Substitutions in a minibinder against the chaperone modulatory protein CbpM

The binder covers a largely helical surface of CbpM, a chaperone modulatory protein from Azospirillaceae, where nonpolar side chains lie among charged and polar ones. It is a 91-residue minibinder that meets this surface with its first two helices and the loop between them. All structures and outcomes here are computed predictions, and none is a laboratory measurement.

Target sequence: MGTLTLLTLEAVCARFPDVGEQDIHWWVTQGWVRPDGPLAPEHAADWRFHPVDVARVALIRDLRHDMGVADDTLPLVLSLIDQVYSLRAALHGVAGVLDRLPPEVRQTVLAITEEVDPSGP

Starting binder sequence: SSSMSSSERVAVGIVFFLEGLVAATLALFRKAVRGDDSLLRIPPDDDEDQVAFLRQVSEAVRLGKRAFERGGDDNPEEAFRWFLSELLRSV

Here is the predicted structure of the unmutated complex.
Amino acid sequence: MGTLTLLTLEAVCARFPDVGEQDIHWWVTQGWVRPDGPLAPEHAADWRFHPVDVARVALIRDLRHDMGVADDTLPLVLSLIDQVYSLRAALHGVAGVLDRLPPEVRQTVLAITEEVDPSGP
Amino acid sequence: SSSMSSSERVAVGIVFFLEGLVAATLALFRKAVRGDDSLLRIPPDDDEDQVAFLRQVSEAVRLGKRAFERGGDDNPEEAFRWFLSELLRSV
């Protein structure tokens, strides 16, 4: 169990026959996929893709092919998706802190959030 | 839809996404305060959790496309807006 399975570029291309190797080169160059290794395209044989990187390749493929997201828009969409994930992680941390507070303190925090919401428009 | 540029479609999606992100944040916070820990059982940020999240997003993309194809017209702009809407609801 000491070694995660990392995929080479060749293995990624084999898993995604509907994605061209040049597309994956481009996505790495743009920072949309960030495998281990020197990111310059001449070092592509040295790239190693973690499962997260493979999942990002699949996502980019689906956004382009199924949703028609243009390449000039992809970085924005990917950034929003990453921000949603980061927010989930941050809320998990906040929930851990709240779980250690007395229940009445937690209810006060909830009441404050409700007072910030306008009771009238 | 034929009157909107690619940039306008993205801008609409961003506004909708941001509004939904705020709503989702408040919903998660309220769940934590009430002791409802369905999302609190999500493990800390690690590779397996992120892989699961990205796969959920990919599935939402594919389901959104199928939903619009069943509606008759294959419209990528509407599929994209539906996808963003579903992504925000699933958070």
């Amino acid at each position: 169990m000491g070694t995660l399975t990392l995929l080479t570029l060749e293995a990624v291309c084999a898993r995604f026959p509907d994605v061209g190797e040049q597309d994956i080169h481009w996505w790495v160059t743009q920072g949309w996929v960030r495998p281990d290794g020197p990111l310059a395209p001449e070092h592509a044989a040295d790239w190693r893709f973690h499962p997260v990187d493979v999942a990002r390749v699949a996502l980019i493929r689906d956004l382009r092919h199924d949703m028609g997201v243009a390449d000039d828009t992809l970085p924005l969409v990917l950034s929003l998706i990453d921000q949603v994930y980061s927010l989930r992680a941050a809320l998990h941390g906040v929930a851990g802190v709240l779980d250690r507070l007395p229940p009445e303190v937690r209810q006060t925090v909830l009441a404050i959030t409700e007072e910030v919401d306008p009771s009238g428009p | 839809s034929s009157s909107m540029s690619s940039s306008e479609r993205v801008a609409v999606g961003i506004v909708f996404f941001l509004e939904g992100l705020v709503a989702a944040t408040l919903a998660l916070f309220r769940k934590a305060v009430r002791g409802d820990d369905s999302l609190l059982r999500i493990p800390p940020d690690d590779d397996e959790d992120q892989v699961a999240f990205l796969r959920q997003v990919s599935e939402a993309v594919r389901l959104g496309k199928r939903a619009f194809e069943r509606g008759g017209d294959d419209n990528p702009e509407e599929a994209f807006r539906w996808f963003l809407s579903e992504l925000l609801r699933s958070v």

Each round makes one or more substitutions in the running best, initially the starting binder, and compares the variant with it.

Round 1 makes D47->L in helix 2, and the variant ranks about level with the start. The aspartate rests against target V52, whereas the leucine only grazes it, so the added nonpolar surface finds little to cover. D47 stays.

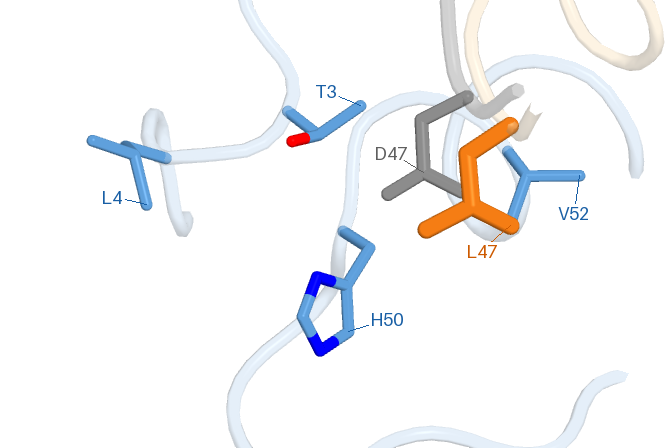
D47->L is shown with the old side chain in gray, the new one in orange, and target T3, L4, H50 and V52 in blue. Only one of the repeated predictions is pictured each time, with dashes for its possible hydrogen bonds; the text follows the consensus of the predictions, so the two can differ.

Round 2 tests V33->T in helix 1, which ranks worse. The valine lies against target L98 and L110, and the threonine variant cannot be placed reliably. Since the two side chains are similar in shape, a likely cause is the hydroxyl group introduced into a nonpolar setting. The valine is retained.

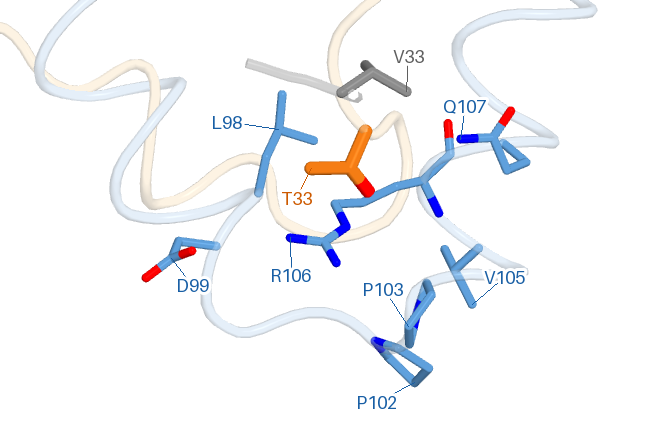
V33->T is overlaid on the earlier design's pose, near target L98, D99 and R106.

In round 3, D49->F in helix 2 scores far above the running best. The aspartate touches target Y85 and hydrogen-bonds to it. The phenylalanine gives up that bond but spreads across target Y85, R88, A89 and H92, which suggests that this patch suits a nonpolar side chain better than a carboxylate. Elsewhere, binder T25 gains a hydrogen bond to target R88, and binder I14 and F29 reach target V77 and A95, respectively. F49 is carried forward.

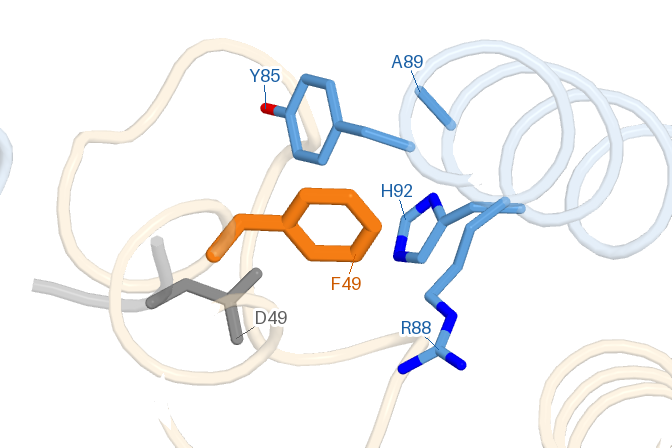
D49->F is shown with target Y85, R88, A89 and H92.

Round 4 introduces V33->L, and the design ranks better. In the current model the valine contacts only target L110, while the leucine also reaches A95, L98 and V109. The longer side chain probably fills this hydrophobic patch more completely, without the polarity that threonine brings. Binder L40 also picks up target G96. L33 joins F49 in the running best.

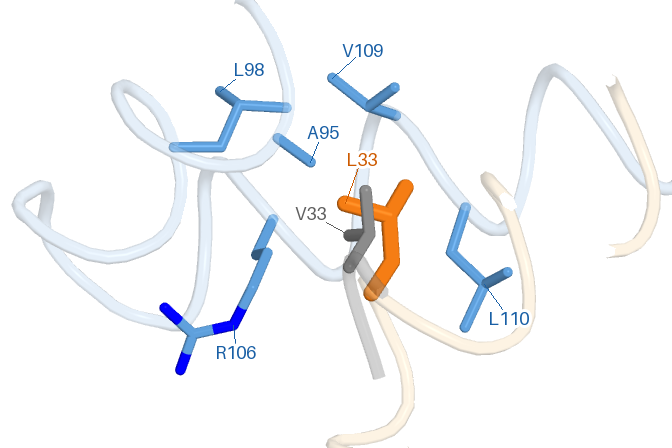
V33->L appears among target A95, L98, R106, V109 and L110.

Round 5, V10->S in helix 1, leaves the ranking essentially unchanged. The valine leans on the target loop at G68 and V69, and the serine instead hydrogen-bonds to the backbone of target M67 and G68. A polar contact appears to compensate for a nonpolar one where main-chain groups are accessible. The running best keeps V10.

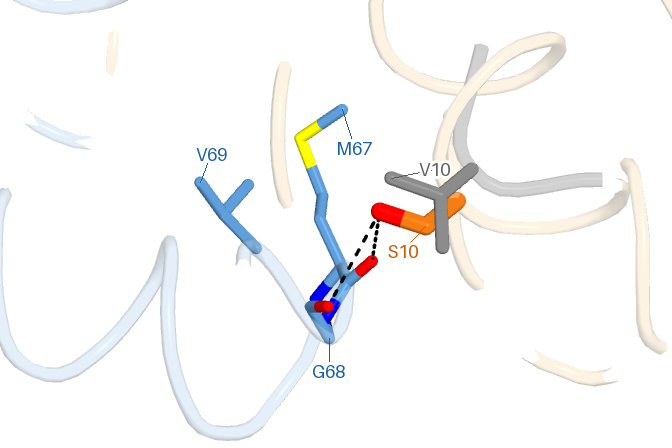
V10->S is drawn beside target M67, G68 and V69.

With V22->H in helix 1, round 6 scores about the same as the running best. The valine only skims target V84 and L87, and the histidine sits more closely against V84. Binder L21 also meets target V84, and binder R30 gains a hydrogen bond to the backbone of target D117. These additions bring no clear advantage, and V22 remains.

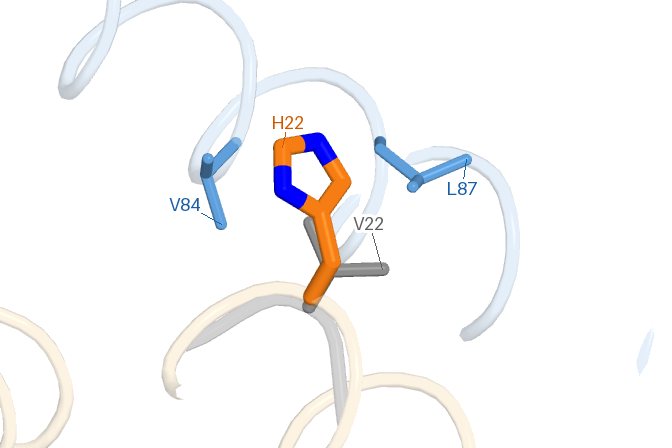
V22->H is shown next to target V84 and L87.

Round 7 makes T25->L in helix 1, and the variant ranks far worse. The threonine contacts target L87 and R88 and hydrogen-bonds to R88. The leucine keeps both neighbors and adds target V84, but its side chain cannot form the bond. Nearby, binder F29 trades target V94 and A95 for L98. The missing hydroxyl, the extra bulk or both may be responsible, and T25 is kept.

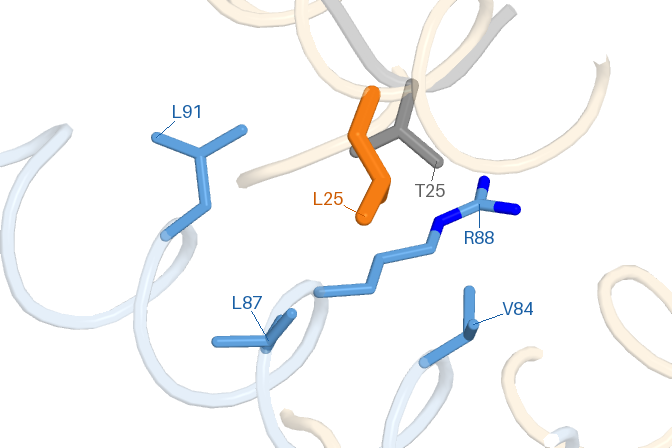
T25->L is shown with target V84, L87, R88 and L91.

Round 8 combines R34->N in helix 1 with F49->R in helix 2 and scores far below the running best. Binder R34 lies against target L110 and forms a salt bridge with target E114, while the shorter, neutral asparagine merely brushes Q107 and L110. At binder position 49, arginine retains only target Y85 from the patch that phenylalanine covers, and it brings positive charge near target R88. Either change could account for the drop, and neither is adopted.

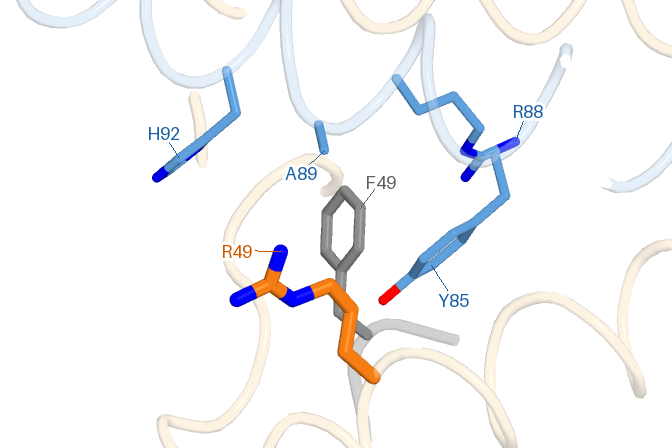
F49->R is drawn with target Y85, R88, A89 and H92.

In round 9, F17->D and L26->P, both in helix 1, together rank far worse. Binder F17 nestles among target L63, M67 and I81, and binder L26 lightly touches target L91. The variant has no dependable placement. Burying a carboxylate among nonpolar residues is generally costly, and proline tends to disrupt a helix, so both are plausible causes that this round cannot separate. The pair is discarded.

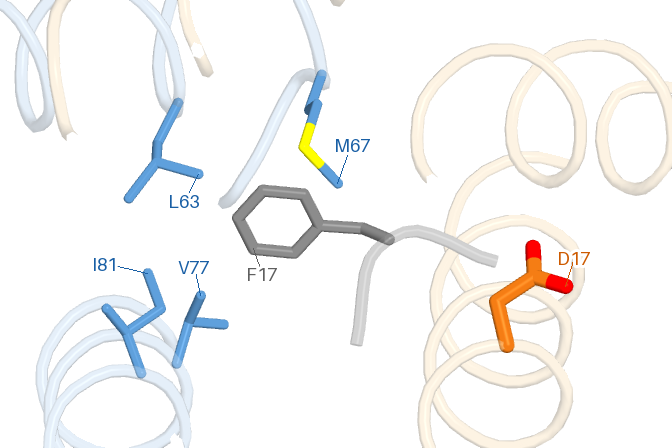
F17->D is overlaid on the earlier design's pose, with target L63, M67, V77 and I81.

Round 10 places L40->T in the connecting loop and ranks on a par with the running best. The leucine covers target H92, A95 and G96, whereas the threonine is left with a backbone hydrogen bond to H92. Binder L33 gains a backbone hydrogen bond to target R106. These bonds may offset the lost packing. L40 stays.

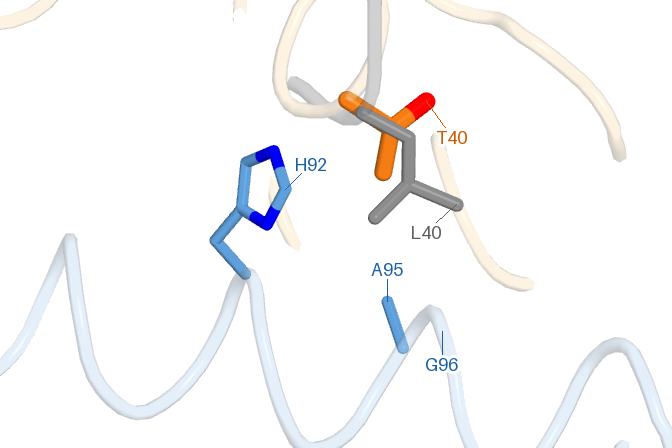
L40->T appears beside target H92, A95 and G96.

A24->D in helix 1, the substitution of round 11, scores far below the running best. The alanine is just within reach of target R88, and the aspartate forms a salt bridge with it. However, binder L28 loses its contact with that arginine, and binder I14 and F29 lose target M67 and V109, respectively. The ion pair may not repay the cost of stripping water from a carboxylate and disturbing the surrounding fit. A24 is retained.

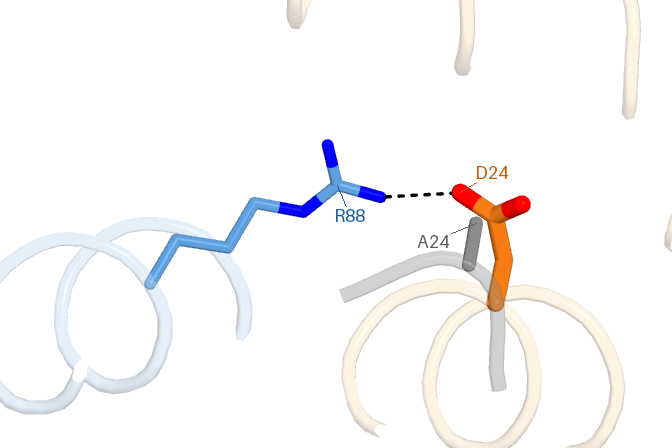
A24->D is shown with target R88.

Round 12 pairs F49->V with V57->A, both in helix 2, and the design ranks better. Binder V49 keeps only target Y85, and binder A57 keeps target L59 while letting go of I81. Elsewhere, binder L26 reaches target T113, binder L33 forms a backbone hydrogen bond to target R106, and binder L40 exchanges target A95 for R88, although binder L28 and L39 lose contacts. The local contacts do not explain the gain. Smaller side chains might let the binder settle differently, but neither substitution can be credited alone. Both are carried forward.

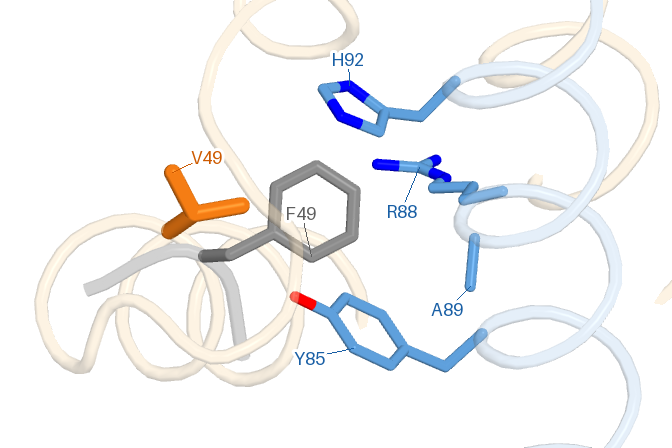
F49->V is shown near target Y85, R88, A89 and H92.

In round 13, I14->M in helix 1 scores below the running best. The isoleucine sits against target V69 and V77, and the methionine keeps V77 but swaps V69 for M67. Farther along the helix, binder F29 and L33 lose contacts, and binder D37 comes close to the like-charged target D99. The branched isoleucine may seat the helix better than a flexible methionine does. I14 remains.

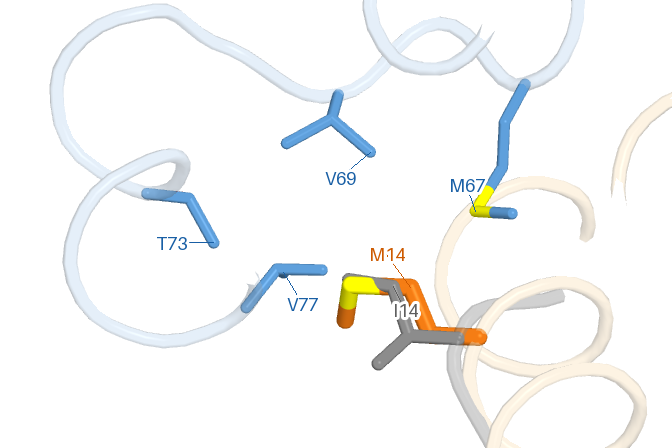
I14->M is drawn among target M67, V69, T73 and V77.

Round 14 makes L33->F in helix 1 and Q56->D in helix 2, which together rank far worse. Binder L33 fits among target A95, L98, R106, V109 and L110, and binder Q56 hydrogen-bonds to target R88. The variant's position on the target is uncertain. An aromatic ring may be too large for the leucine's site, or aspartate may be too short to stand in for glutamine. Neither substitution is kept.

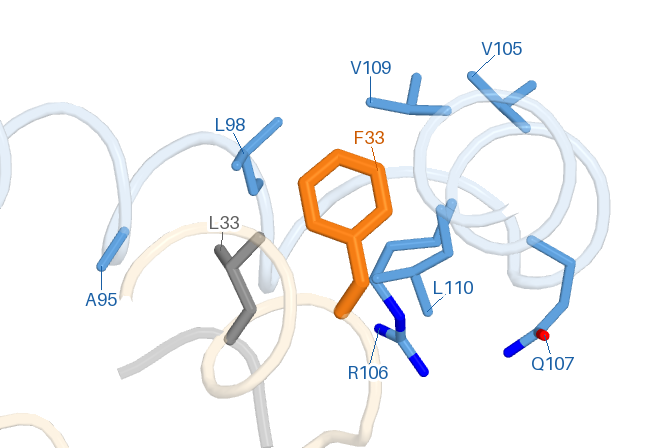
L33->F is shown with target A95, L98, R106, V109 and L110.

Round 15 tests A57->W, and the variant scores far below the running best. The alanine touches target L59, and with tryptophan the prediction settles on no reliable arrangement. Because both valine and alanine are accommodated here, the likely problem is a lack of room for the large indole ring. A57 stays.

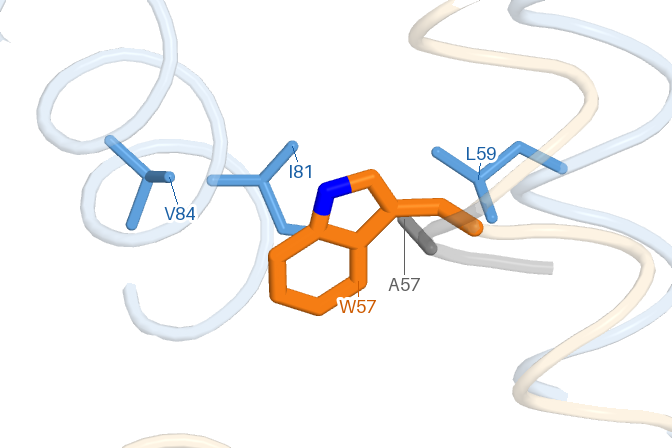
A57->W appears with target L59, I81 and V84.

Round 16 joins V22->F in helix 1 to V61->R in helix 2 and ranks worse. The phenylalanine engages target V84 and L87, where the valine scarcely reaches V84. The arginine keeps target D62 and M67 and adds D66, including a hydrogen bond to its backbone, but gives up L63. Binder L33 also loses target A95 and L98, and binder V10 loses target G68. The lost nonpolar contacts may outweigh the new ones, though the two substitutions are not tested apart. Both valines are retained.

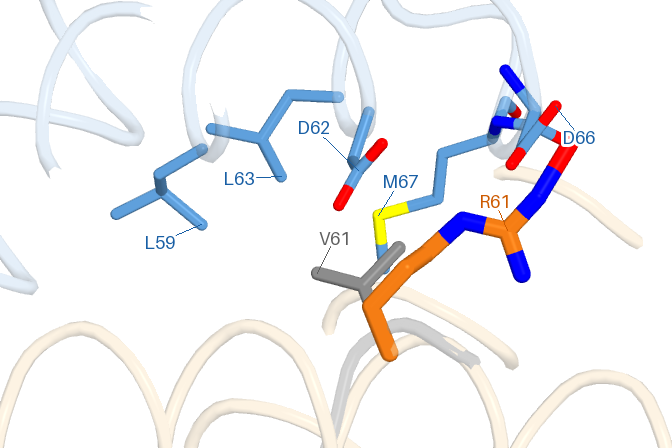
V61->R is drawn with target L59, D62, L63, D66 and M67.

In round 17, F29->I in helix 1 accompanies V61->R, and the pair ranks far worse. Binder F29 spans target L91, V94, V109 and T113, and binder V61 meets target D62, L63 and M67. No trustworthy contacts can be read from the variant. The drop is larger than in round 16, which hints that isoleucine cannot replace the ring, but that comparison also differs at binder position 22. The running best is unchanged.

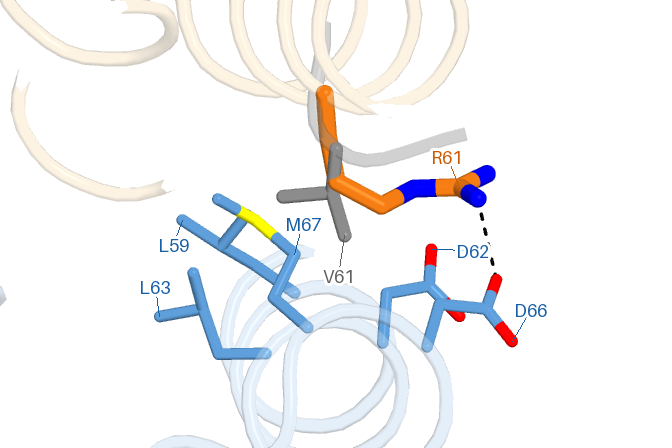
V61->R is shown beside target L59, D62, L63, D66 and M67.

Round 18, L40->S in the loop, scores below the running best. The leucine now lies against target R88, L91 and H92, with a backbone hydrogen bond to H92, while the serine makes only glancing contact with H92. Binder R41 loses its salt bridge with target D99, and binder L26 and L33 lose target T113 and L98, respectively. Threonine makes the backbone bond and is tolerated in round 10, albeit in an earlier design, so serine may be less able to hold the loop in place. L40 is kept.

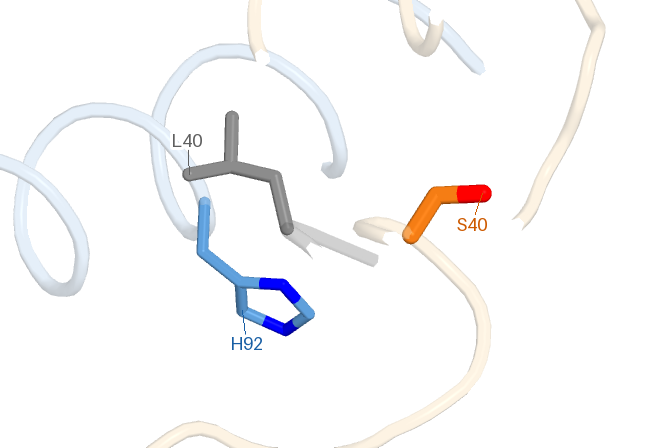
L40->S is shown near target H92, with the old binder overlaid on the new pose.

Round 19 makes I14->R, which ranks worse. The arginine still touches target V69 and hydrogen-bonds to the backbone of target G68, but it abandons the isoleucine's contact with V77. Binder F17 shifts from target M67 to V77, and binder R62 approaches the like-charged target R61. Taken with the methionine result, this suggests that a compact, branched hydrophobic residue suits the site better than a long one. I14 stays.

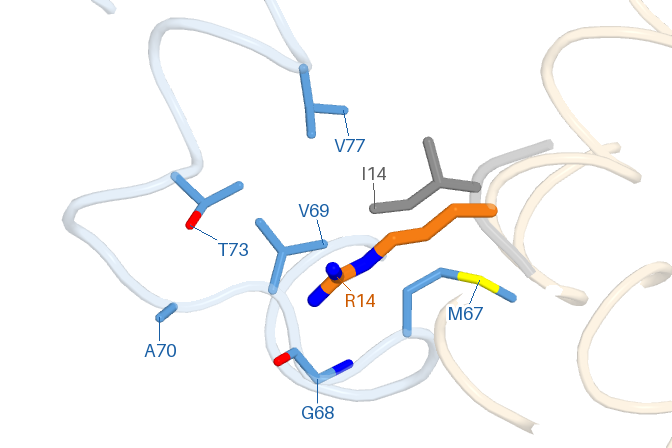
I14->R is drawn among target M67, G68, V69 and V77.

The best design overall is that of round 12. It differs from the start by V33->L, D49->V and V57->A, ranks far better, and has a confidently predicted interface.

Final binder sequence: SSSMSSSERVAVGIVFFLEGLVAATLALFRKALRGDDSLLRIPPDDDEVQVAFLRQASEAVRLGKRAFERGGDDNPEEAFRWFLSELLRSV

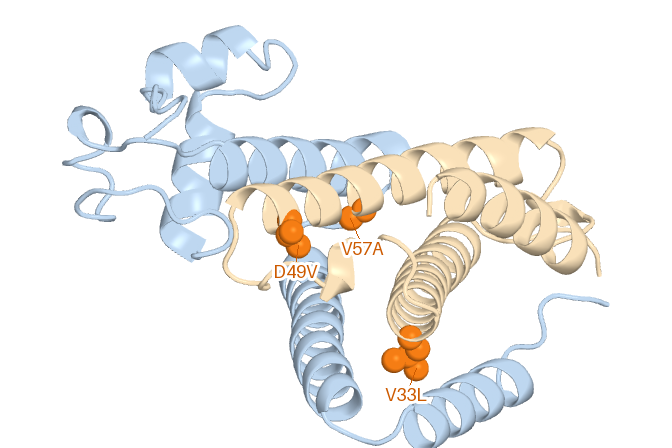
The final complex is shown with the target in pale blue, the binder in pale orange, and the substituted binder side chains L33, V49 and A57 as orange spheres.

Against CbpM, the predictions favor well-fitted nonpolar side chains along both binder helices. In helix 1, I14 covers target V69 and V77, F17 meets target L63, M67 and I81, and F29 and L33 share the target patch around V94, L98, V109 and L110. Leucine is preferred at binder position 33, and threonine, which hydrogen-bonds to target R88, is preferred to leucine at position 25. In the loop, position 40 accepts leucine or threonine next to target H92. In helix 2, the favored design has a nonpolar residue at 49 beside target Y85, F53 against target I81 and V84, a small residue at 57 facing target L59, and V61 against target L63. Binder R30, R41, R62 and K65 add modelled salt bridges to target D117, D99, D62 and D66, respectively.

The predictions disfavor long side chains at binder position 14, aspartate at 24 or 49, threonine at 33, serine at 40 and tryptophan at 57. The evidence against F17->D, V22->F, L26->P, F29->I, L33->F, R34->N, F49->R, Q56->D and V61->R comes only from paired substitutions, while the single changes at binder positions 10, 22 and 47 make little difference. Overall, the predictions favor preserving the nonpolar fit over adding a salt bridge or hydrogen bond at its expense.